Engineer: The target is a nucleotidase from Peptostreptococcaceae, possibly a single domain of it, and the binder is a 63-residue minibinder.

Target sequence: MKRLNICIDIDGTMTDPYYFMPYFNKYFNKDLSQDDCTTHRIDELYELHREEMDIFYEKEGEHMHRNATILPKVKEVFDELINYHNLYIVTARSERMAEITKEWLEKHDIPEVQLHSLGSYYKVDKAKELNCDVFIEDNPQNSLEIAESGIKVLLMDTNYNKTLSHKNIIRVQNWNDIKLHIDKLSKQ

Starting binder: MDLRWPTEKDLREQVERNPRFREAVRRAIREHGELPREVAEEMVREIGGDPEELRRVARELFR

Co-folded model of the target and the binder:
């Protein structure tokens, strides 16, 4: 069994992919549903300008991240995988959110793993630095970039990434699927 | 999900680090002297941000 270097995104991968919507709906007085979320770009979805996005994130971003809903079985799968693999959390969240992110991980009893809050959407350089064997992601742009660099991606199936396909991308439905695919990759 | 507006740093990293965008921008500037508005619009549909901001970043990087 091969020890893998596994990079794991937070938003939309460990969290419910739509957890942000109640916050944006309330703040911008909108009533969008999960079915409306067909783009990974929240500014496009809610028709927002830069200033509106910046003000929202400054005012609401911390509260939103603190209360992000975790997906089923994330803790259980982390507990199993950490015994056999190197796990790294790699998030585009701004660096100033790193302590809030650490608190969220502790709140959900996620075992202690390296946290990389990049403050950047471009994840390929960090993935290569970590010798990533497989990257778990939901974001179609990030996933395509990572896959094109030769790194395998387990892509969380969401409304905003339905059309994405690549030879290095395997679409997964939940954290049980993730575990099965990791086990399969480790036996190759 | 992109929960925040891409910063100038985000745009610079895409143009500098992503081979697809770097090569496209270099070629466009060689052929046209600048990153054309239409090309910038296509790029920001993928990476977010404002096309004029991306055009400024490209001009600064390949000056």
């Amino acid at each position: 069994m091969k020890r893998l270097n596994i990079c794991i995104d937070i938003d939309g991968t460990m969290t419910d992919p739509y957890y942000f919507m109640p916050y944006f709906n309330k703040y911008f007085n909108k009533d969008l549903s999960q079915d409306d979320c067909t783009t990974h770009r929240i500014d496009e979805l809610y028709e927002l300008h830069r200033e509106e996005m910046d003000i929202f994130y400054e005012k609401e971003g911390e509260h939103m991240h603190r209360n992000a809903t975790i997906l089923p079985k994330v803790k259980e799968v982390f507990d199993e995988l950490i015994n056999y693999h190197n796990l790294y959390i790699v998030t585009a969240r701004s660096e100033r959110m790193a302590e809030i992110t650490k608190e969220w991980l502790e709140k959900h009893d996620i075992p202690e793993v390296q946290l990389h809050s990049l403050g950047s959407y471009y994840k390929v350089d960090k993935a290569k630095e970590l010798n990533c064997d497989v990257f778990i992601e939901d974001n179609p742009q990030n996933s395509l970039e990572i896959a094109e660099s030769g790194i395998k991606v387990l892509l969380m199936d969401t409304n905003y990434n339905k059309t994405l396909s690549h030879k290095n991308i395997i679409r997964v439905q939940n954290w049980n699927d993730i575990k099965l695919h990791i086990d399969k990759l480790s036996k190759q | 999900m992109d929960l925040r507006w891409p910063t100038e740093k985000d745009l610079r990293e895409q143009v500098e680090r992503n081979p697809r965008f770097r090569e496209a921008v270099r070629r466009a500037i060689r052929e046209h002297g600048e990153l054309p508005r239409e090309v910038a619009e296509e790029m920001v549909r993928e990476i977010g941000g404002d096309p004029e901001e991306l055009r400024r970043v490209a001009r600064e990087l390949f000056r």

What is the site like?

Analyst: The binder's opening loop lies among target Phe20, His40 and Tyr121. Its first helix runs past target Ser120 and Tyr122, near acidic Asp125 and Glu145. All structures and changes in binding here are computed, with no measurement to confirm them. Each variant is compared with the template, the best design so far.

Engineer: What happens with binder Met1 to Tyr, Arg4 to Met and Lys9 to His?

Analyst: The variant is disfavored by the calculation and has no reliable pose. In the template, Met1 packs against target Phe20, His40 and Tyr160, while Arg4 hydrogen-bonds to the backbone of target Ala92 and Gly119, which a methionine side chain cannot do. Lys9 is peripheral. The effects cannot be separated.

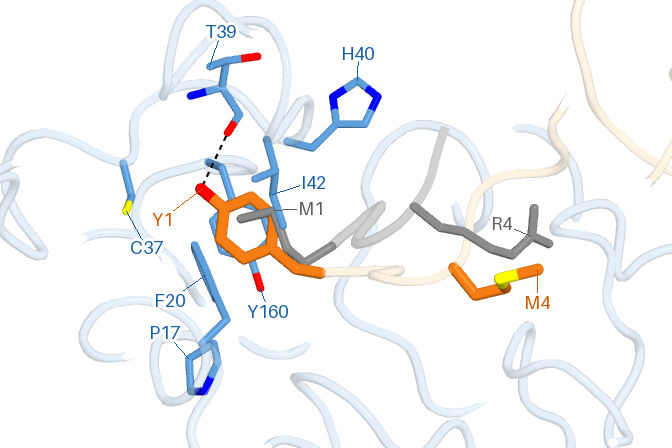
Met1 to Tyr and Arg4 to Met near target Phe20, His40 and Tyr160, with old side chains gray, new ones orange and target residues blue. In every panel, a dashed line is a polar contact in that particular model; only those that persist from model to model count as bonds in the text.

Engineer: And Arg17 to Glu with Asn18 to His?

Analyst: It is predicted to bind more weakly, and its placement is uncertain. Arg17 forms a salt bridge with target Asp125, and Asn18 hydrogen-bonds to target Glu145. Glutamate may be repelled by this acidic patch, though histidine could also contribute.

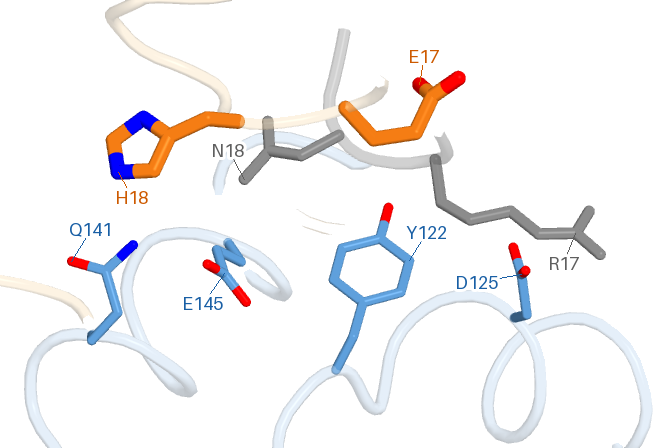
Arg17 to Glu and Asn18 to His, laid onto the earlier pose, near target Tyr122, Asp125 and Glu145.

Engineer: What about Asp2 to Asn, Phe21 to Tyr and Glu46 to Gln?

Analyst: The modelled interaction gets stronger, and this becomes the template. Asn2 keeps the aspartate's contacts with target His40, Tyr121 and Asn139 and adds a backbone hydrogen bond to target Ile42. Gln46 gains a backbone bond to target His40, while Tyr21 makes no lasting contact. Shedding negative charge may suit this acid-rich site, but no substitution is isolated.

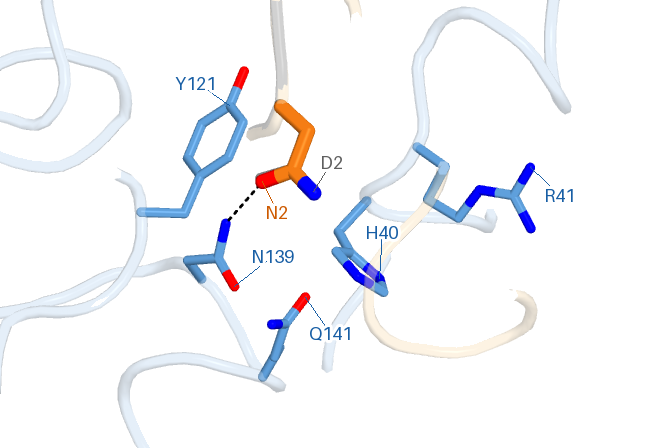
Asp2 to Asn beside target His40, Tyr121 and Asn139.

Engineer: How do Trp5 to Tyr, Asp10 to Lys and Ile47 to Val fare?

Analyst: They underperform badly in silico, with no dependable pose. Trp5 rests against target Asp43, His49, Arg50 and Met53, a surface tyrosine may cover less well. Asp10 hydrogen-bonds to the backbone of target Tyr121, and lysine reverses its charge. Ile47 only grazes the target.

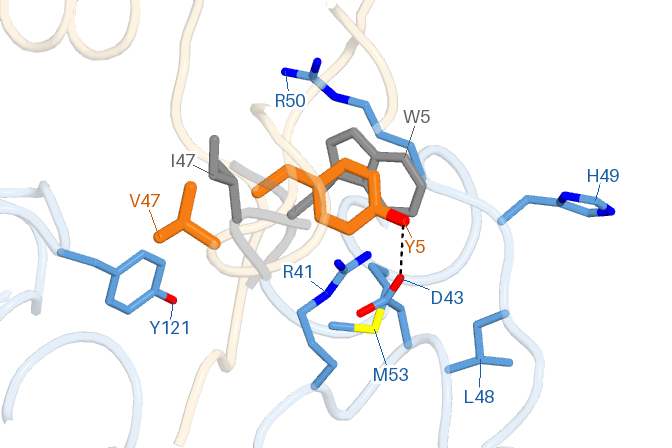
Trp5 to Tyr and Ile47 to Val, with target Arg41, Asp43, His49, Arg50 and Met53.

Engineer: What of Met1 to Leu, Arg17 to Gln and Arg45 to Asn?

Analyst: Predicted binding is about the same, so the template stays. Leu1 still packs against target Phe20 and Tyr160, trading target His40 for Asp11 and Pro17. Gln17 keeps the backbone bond to target Tyr122 but loses the packing and salt bridge, and Asn45 loses a backbone bond to target Arg41. These changes are either mild or offsetting.

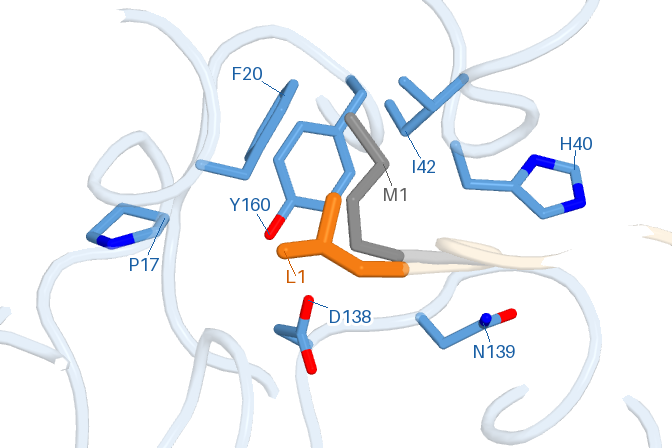
Met1 to Leu among target Pro17, Phe20, His40 and Tyr160.

Engineer: And Arg20 to Tyr with Ile47 to Tyr?

Analyst: This variant is much less likely to bind, by the model, which cannot place it with confidence. Tyrosine cannot reproduce Arg20's salt bridge to target Glu148. Ile47 just brushes target Gln141, and a ring there might crowd the interface or the binder's own fold.

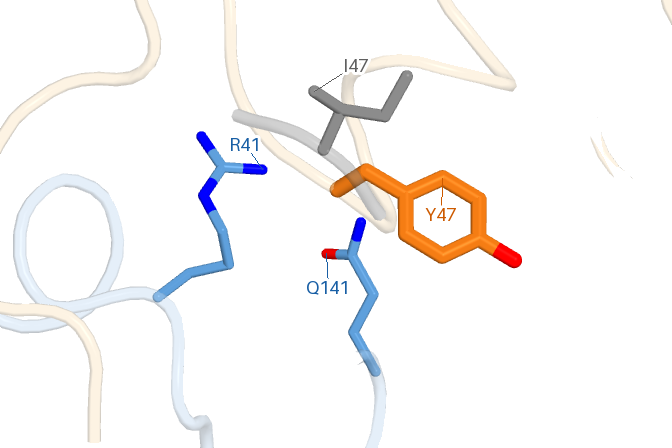
Ile47 to Tyr near target Arg41 and Gln141.

Engineer: What comes of Asn2 to Gln, Arg4 to His and Gly48 to Lys?

Analyst: The calculation strongly disfavors them and settles on no clear pose. Longer glutamine may miss Asn2's hydrogen bond to target Asn139, and histidine probably lacks Arg4's reach to the target backbone. Lysine also puts a positive charge near target Arg41, where there was only a flexible glycine.

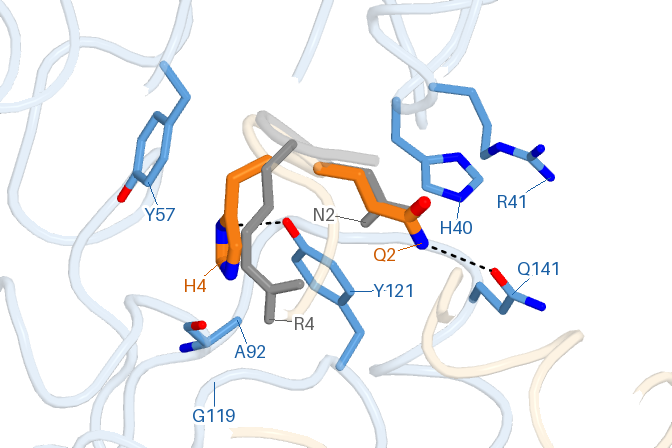
Arg4 to His and Asn2 to Gln, with target His40, Ala92, Gly119 and Tyr121.

Engineer: How about Met1 to Glu, Arg4 to Lys and Arg17 to Met?

Analyst: Far weaker binding is predicted, without a trustworthy pose. Glutamate brings charge to Met1's aromatic surroundings. Lysine keeps Arg4's charge but lacks the broad guanidinium group that can bridge backbone carbonyls. Met17 cannot pair with target Asp125, although the Gln17 variant tolerates losing that bridge.

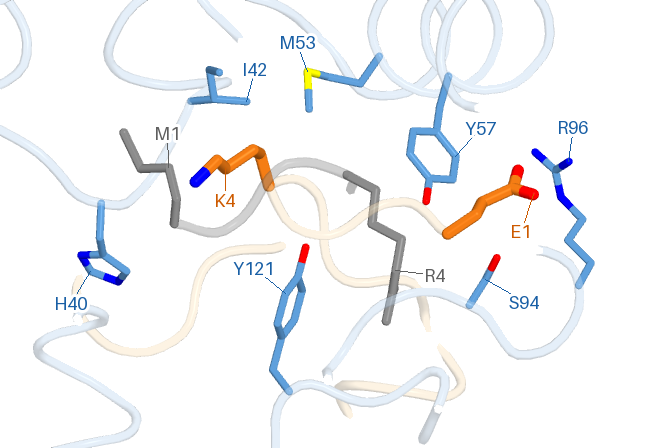
Met1 to Glu and Arg4 to Lys, laid onto the earlier pose, near target His40, Tyr57 and Tyr121.

Engineer: And Leu3 to Asn, Tyr21 to Leu and Arg45 to Gln?

Analyst: The modelled interaction gets much weaker, and the pose is unresolved. Leu3 packs against target Asp11 and Phe20, so a small polar replacement is a plausible cause. Tyr21 has no persistent contact and Arg45 bonds through its backbone, but neither substitution can be ruled out.

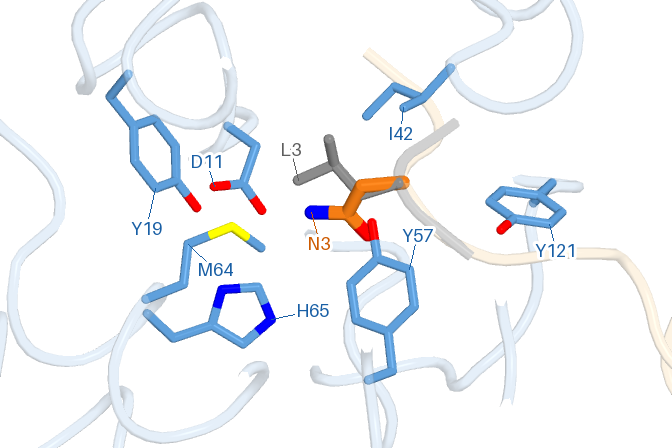
Leu3 to Asn near target Asp11, Tyr19 and Tyr121.

Engineer: What does Arg17 to Tyr do alone?

Analyst: It underperforms in silico. Tyr17 keeps the packing and backbone bond with target Tyr122, but the salt bridge to target Asp125 goes, as does Asn2's backbone bond to target Ile42. Those losses may explain the result in this template.

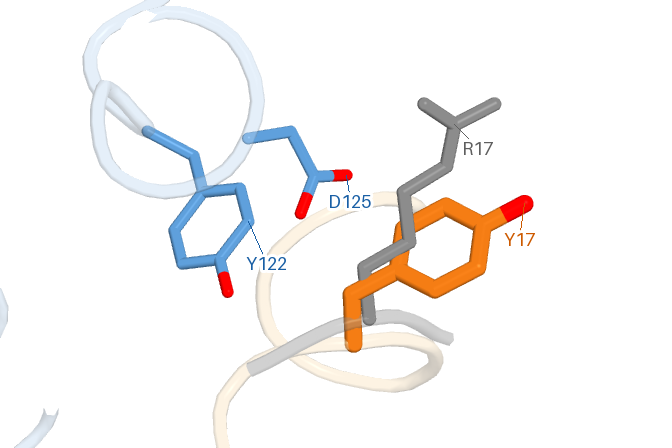
Arg17 to Tyr beside target Tyr122 and Asp125.

Engineer: What about Asn18 to Val, Pro19 to Met and Glu53 to Trp?

Analyst: They are heavily disfavored by the calculation, and no convincing pose emerges. Valine cannot make Asn18's hydrogen bond to target Glu145, and tryptophan cannot make Glu53's salt bridge to target Arg50. Pro19 makes little contact, but replacing it may loosen the binder's loop.

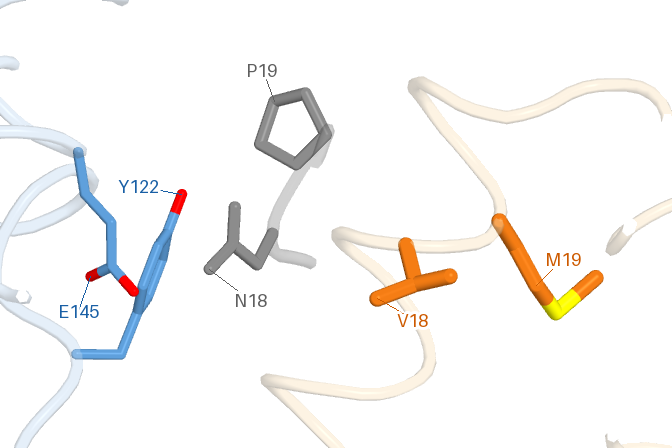
Asn18 to Val and Pro19 to Met, laid onto the earlier pose, near target Tyr122 and Glu145.

Engineer: And Leu11 to Tyr?

Analyst: It is predicted to bind more tightly and becomes the template. Leu11 has no consistent target contact, and Tyr11 only skims target Arg50, so the contacts do not explain the gain.

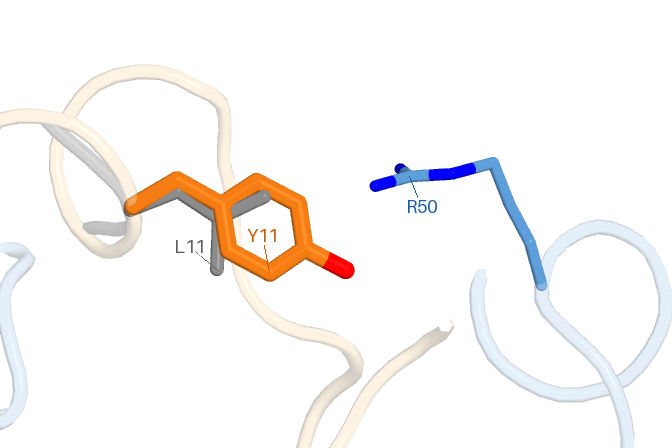
Leu11 to Tyr near target Arg50.

Engineer: How do Arg4 to Ile, Asn18 to Asp and Arg20 to Gly fare?

Analyst: The variant is far less likely to bind, by the model. Ile4 still packs on target Tyr121 but loses the hydrogen bonds to target Ala92 and Gly119. Asp18 loses target Tyr122 and Glu145, perhaps through charge repulsion, and Gly20 gives up only a faint contact. Arg17 switches its salt bridge from target Asp125 to Glu145 and drops its backbone bond to target Tyr122.

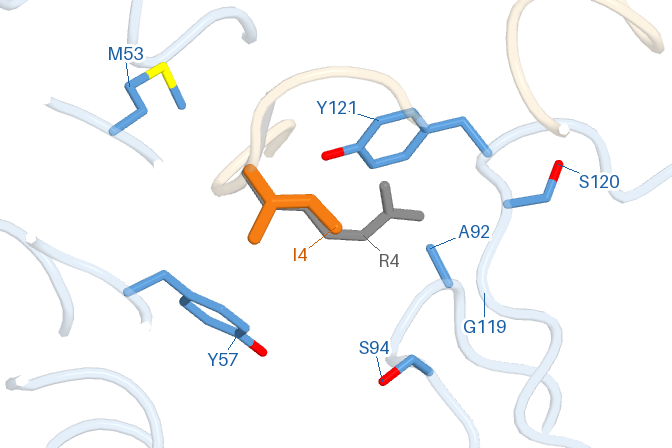
Arg4 to Ile among target Tyr57, Ala92, Gly119 and Tyr121.

Engineer: What of Asn2 to Leu with Glu13 to Tyr?

Analyst: It underperforms by a wide margin in silico. Leu2 packs against target His40, Arg41 and Tyr121 but loses the hydrogen bonds to target Asn139 and Ile42. Tyr13 loses the bond to target Ser120, and binder residues 17 and 18 no longer pack on target Tyr122. Added bulk seems a poor exchange for these polar contacts.

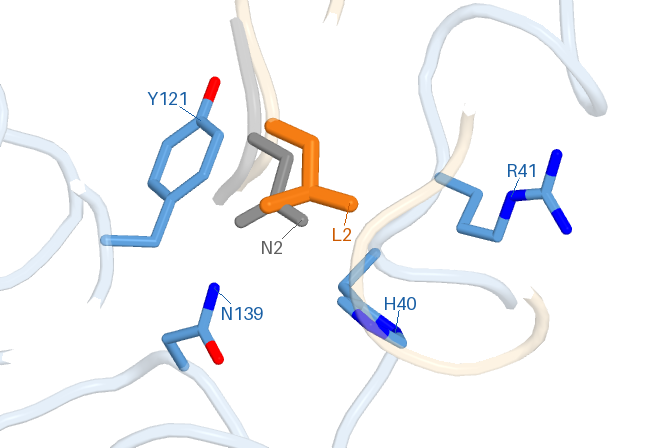
Asn2 to Leu beside target His40, Arg41, Tyr121 and Asn139.

Engineer: And Arg17 to Tyr, together with Met43 to Ile and Glu53 to Asp?

Analyst: The calculation favors this combination, making it the template. Tyr17 again holds target Tyr122 and loses Asp125. Asp53 preserves the salt bridge to target Arg50, and position 43 stays clear of the target. Ile47 now packs on target Tyr121, while Pro6 and Lys9 lose contacts. Since Tyr17 alone is disfavored earlier, the other substitutions or the presence of Tyr11 probably make the difference.

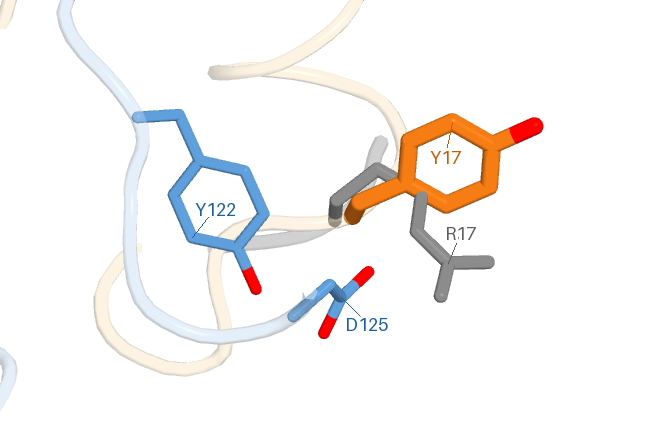
Arg17 to Tyr with target Tyr122 and Asp125.

Engineer: What happens with Gln14 to Tyr and Tyr17 to Leu?

Analyst: The modelled interaction gets stronger, and both are carried forward. Gln14 hardly meets the target, whereas Tyr14 packs against target Tyr121, Tyr122 and Glu145 and hydrogen-bonds to Gln141, Glu145 and the Tyr121 backbone. A ring with a hydroxyl suits this aromatic and polar patch. Leu17 retains the contacts with target Tyr122, and Asn2 gains a bond to target Gln141. Tyr14 is the likelier contributor, though it is not tested alone.

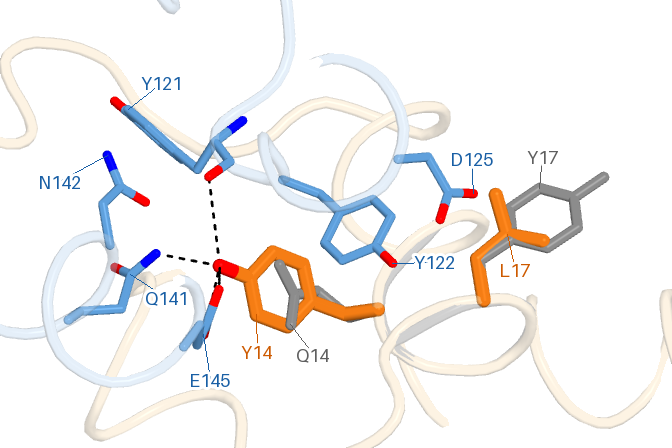
Gln14 to Tyr and Tyr17 to Leu near target Tyr121, Tyr122, Gln141 and Glu145.

Engineer: And Leu17 to Ala?

Analyst: It is predicted to bind much more weakly. Ala17 still touches target Tyr122 but loses the backbone bond to it. Farther away, Leu3 loses its bond to target Tyr121, and Arg4 its bond to target Ala92. A larger side chain here may help seat the whole binder.

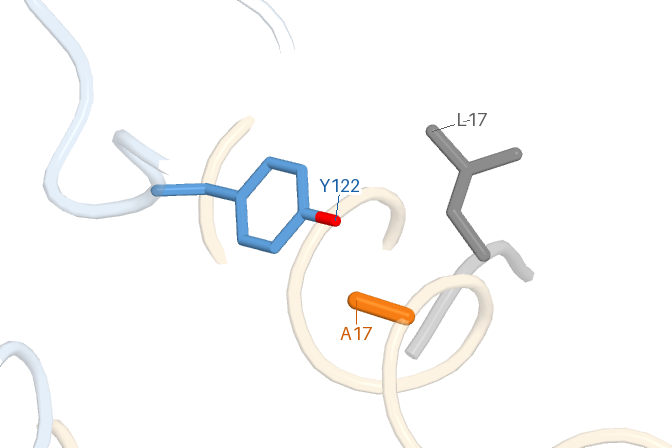
Leu17 to Ala beside target Tyr122, with the old binder laid onto the new pose.

Engineer: Which design comes out best overall?

Analyst: The one with Tyr14 and Leu17, which also carries Asn2, Tyr11, Tyr21, Ile43, Gln46 and Asp53. It far outperforms the starting binder in silico, with a confidently predicted interface.

Final binder: MNLRWPTEKDYREYVELNPRYREAVRRAIREHGELPREVAEEIVRQIGGDPEDLRRVARELFR

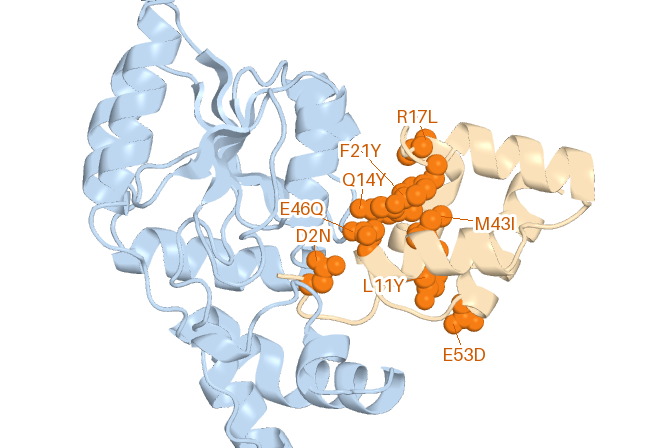
The final complex, with the target pale blue, the binder pale orange and side chains that differ from the start as orange spheres.

Engineer: So what does this target want from a binder?

Analyst: The predictions favor an opening loop with hydrophobic Met1 and Leu3 against target Phe20, small polar Asn2 at target Asn139, Arg4 reaching the target backbone, and broad Trp5 against target His49 and Arg50. Leucine also appears tolerated at position 1.

Further along, they favor Asp10, Glu13 and Asn18 for hydrogen bonds, Tyr14 against target Tyr121 and Tyr122, and a substantial side chain such as leucine at 17, where the salt bridge is dispensable. An acid at binder position 53 pairs with target Arg50, and Tyr11 helps for unclear reasons.

They argue against alanine at 17 and, less directly because the substitutions come in groups, against replacing Arg4, putting charged or polar residues at 1 or 3, placing acids at 17 or 18, or trading hydrogen-bonding side chains for bulk.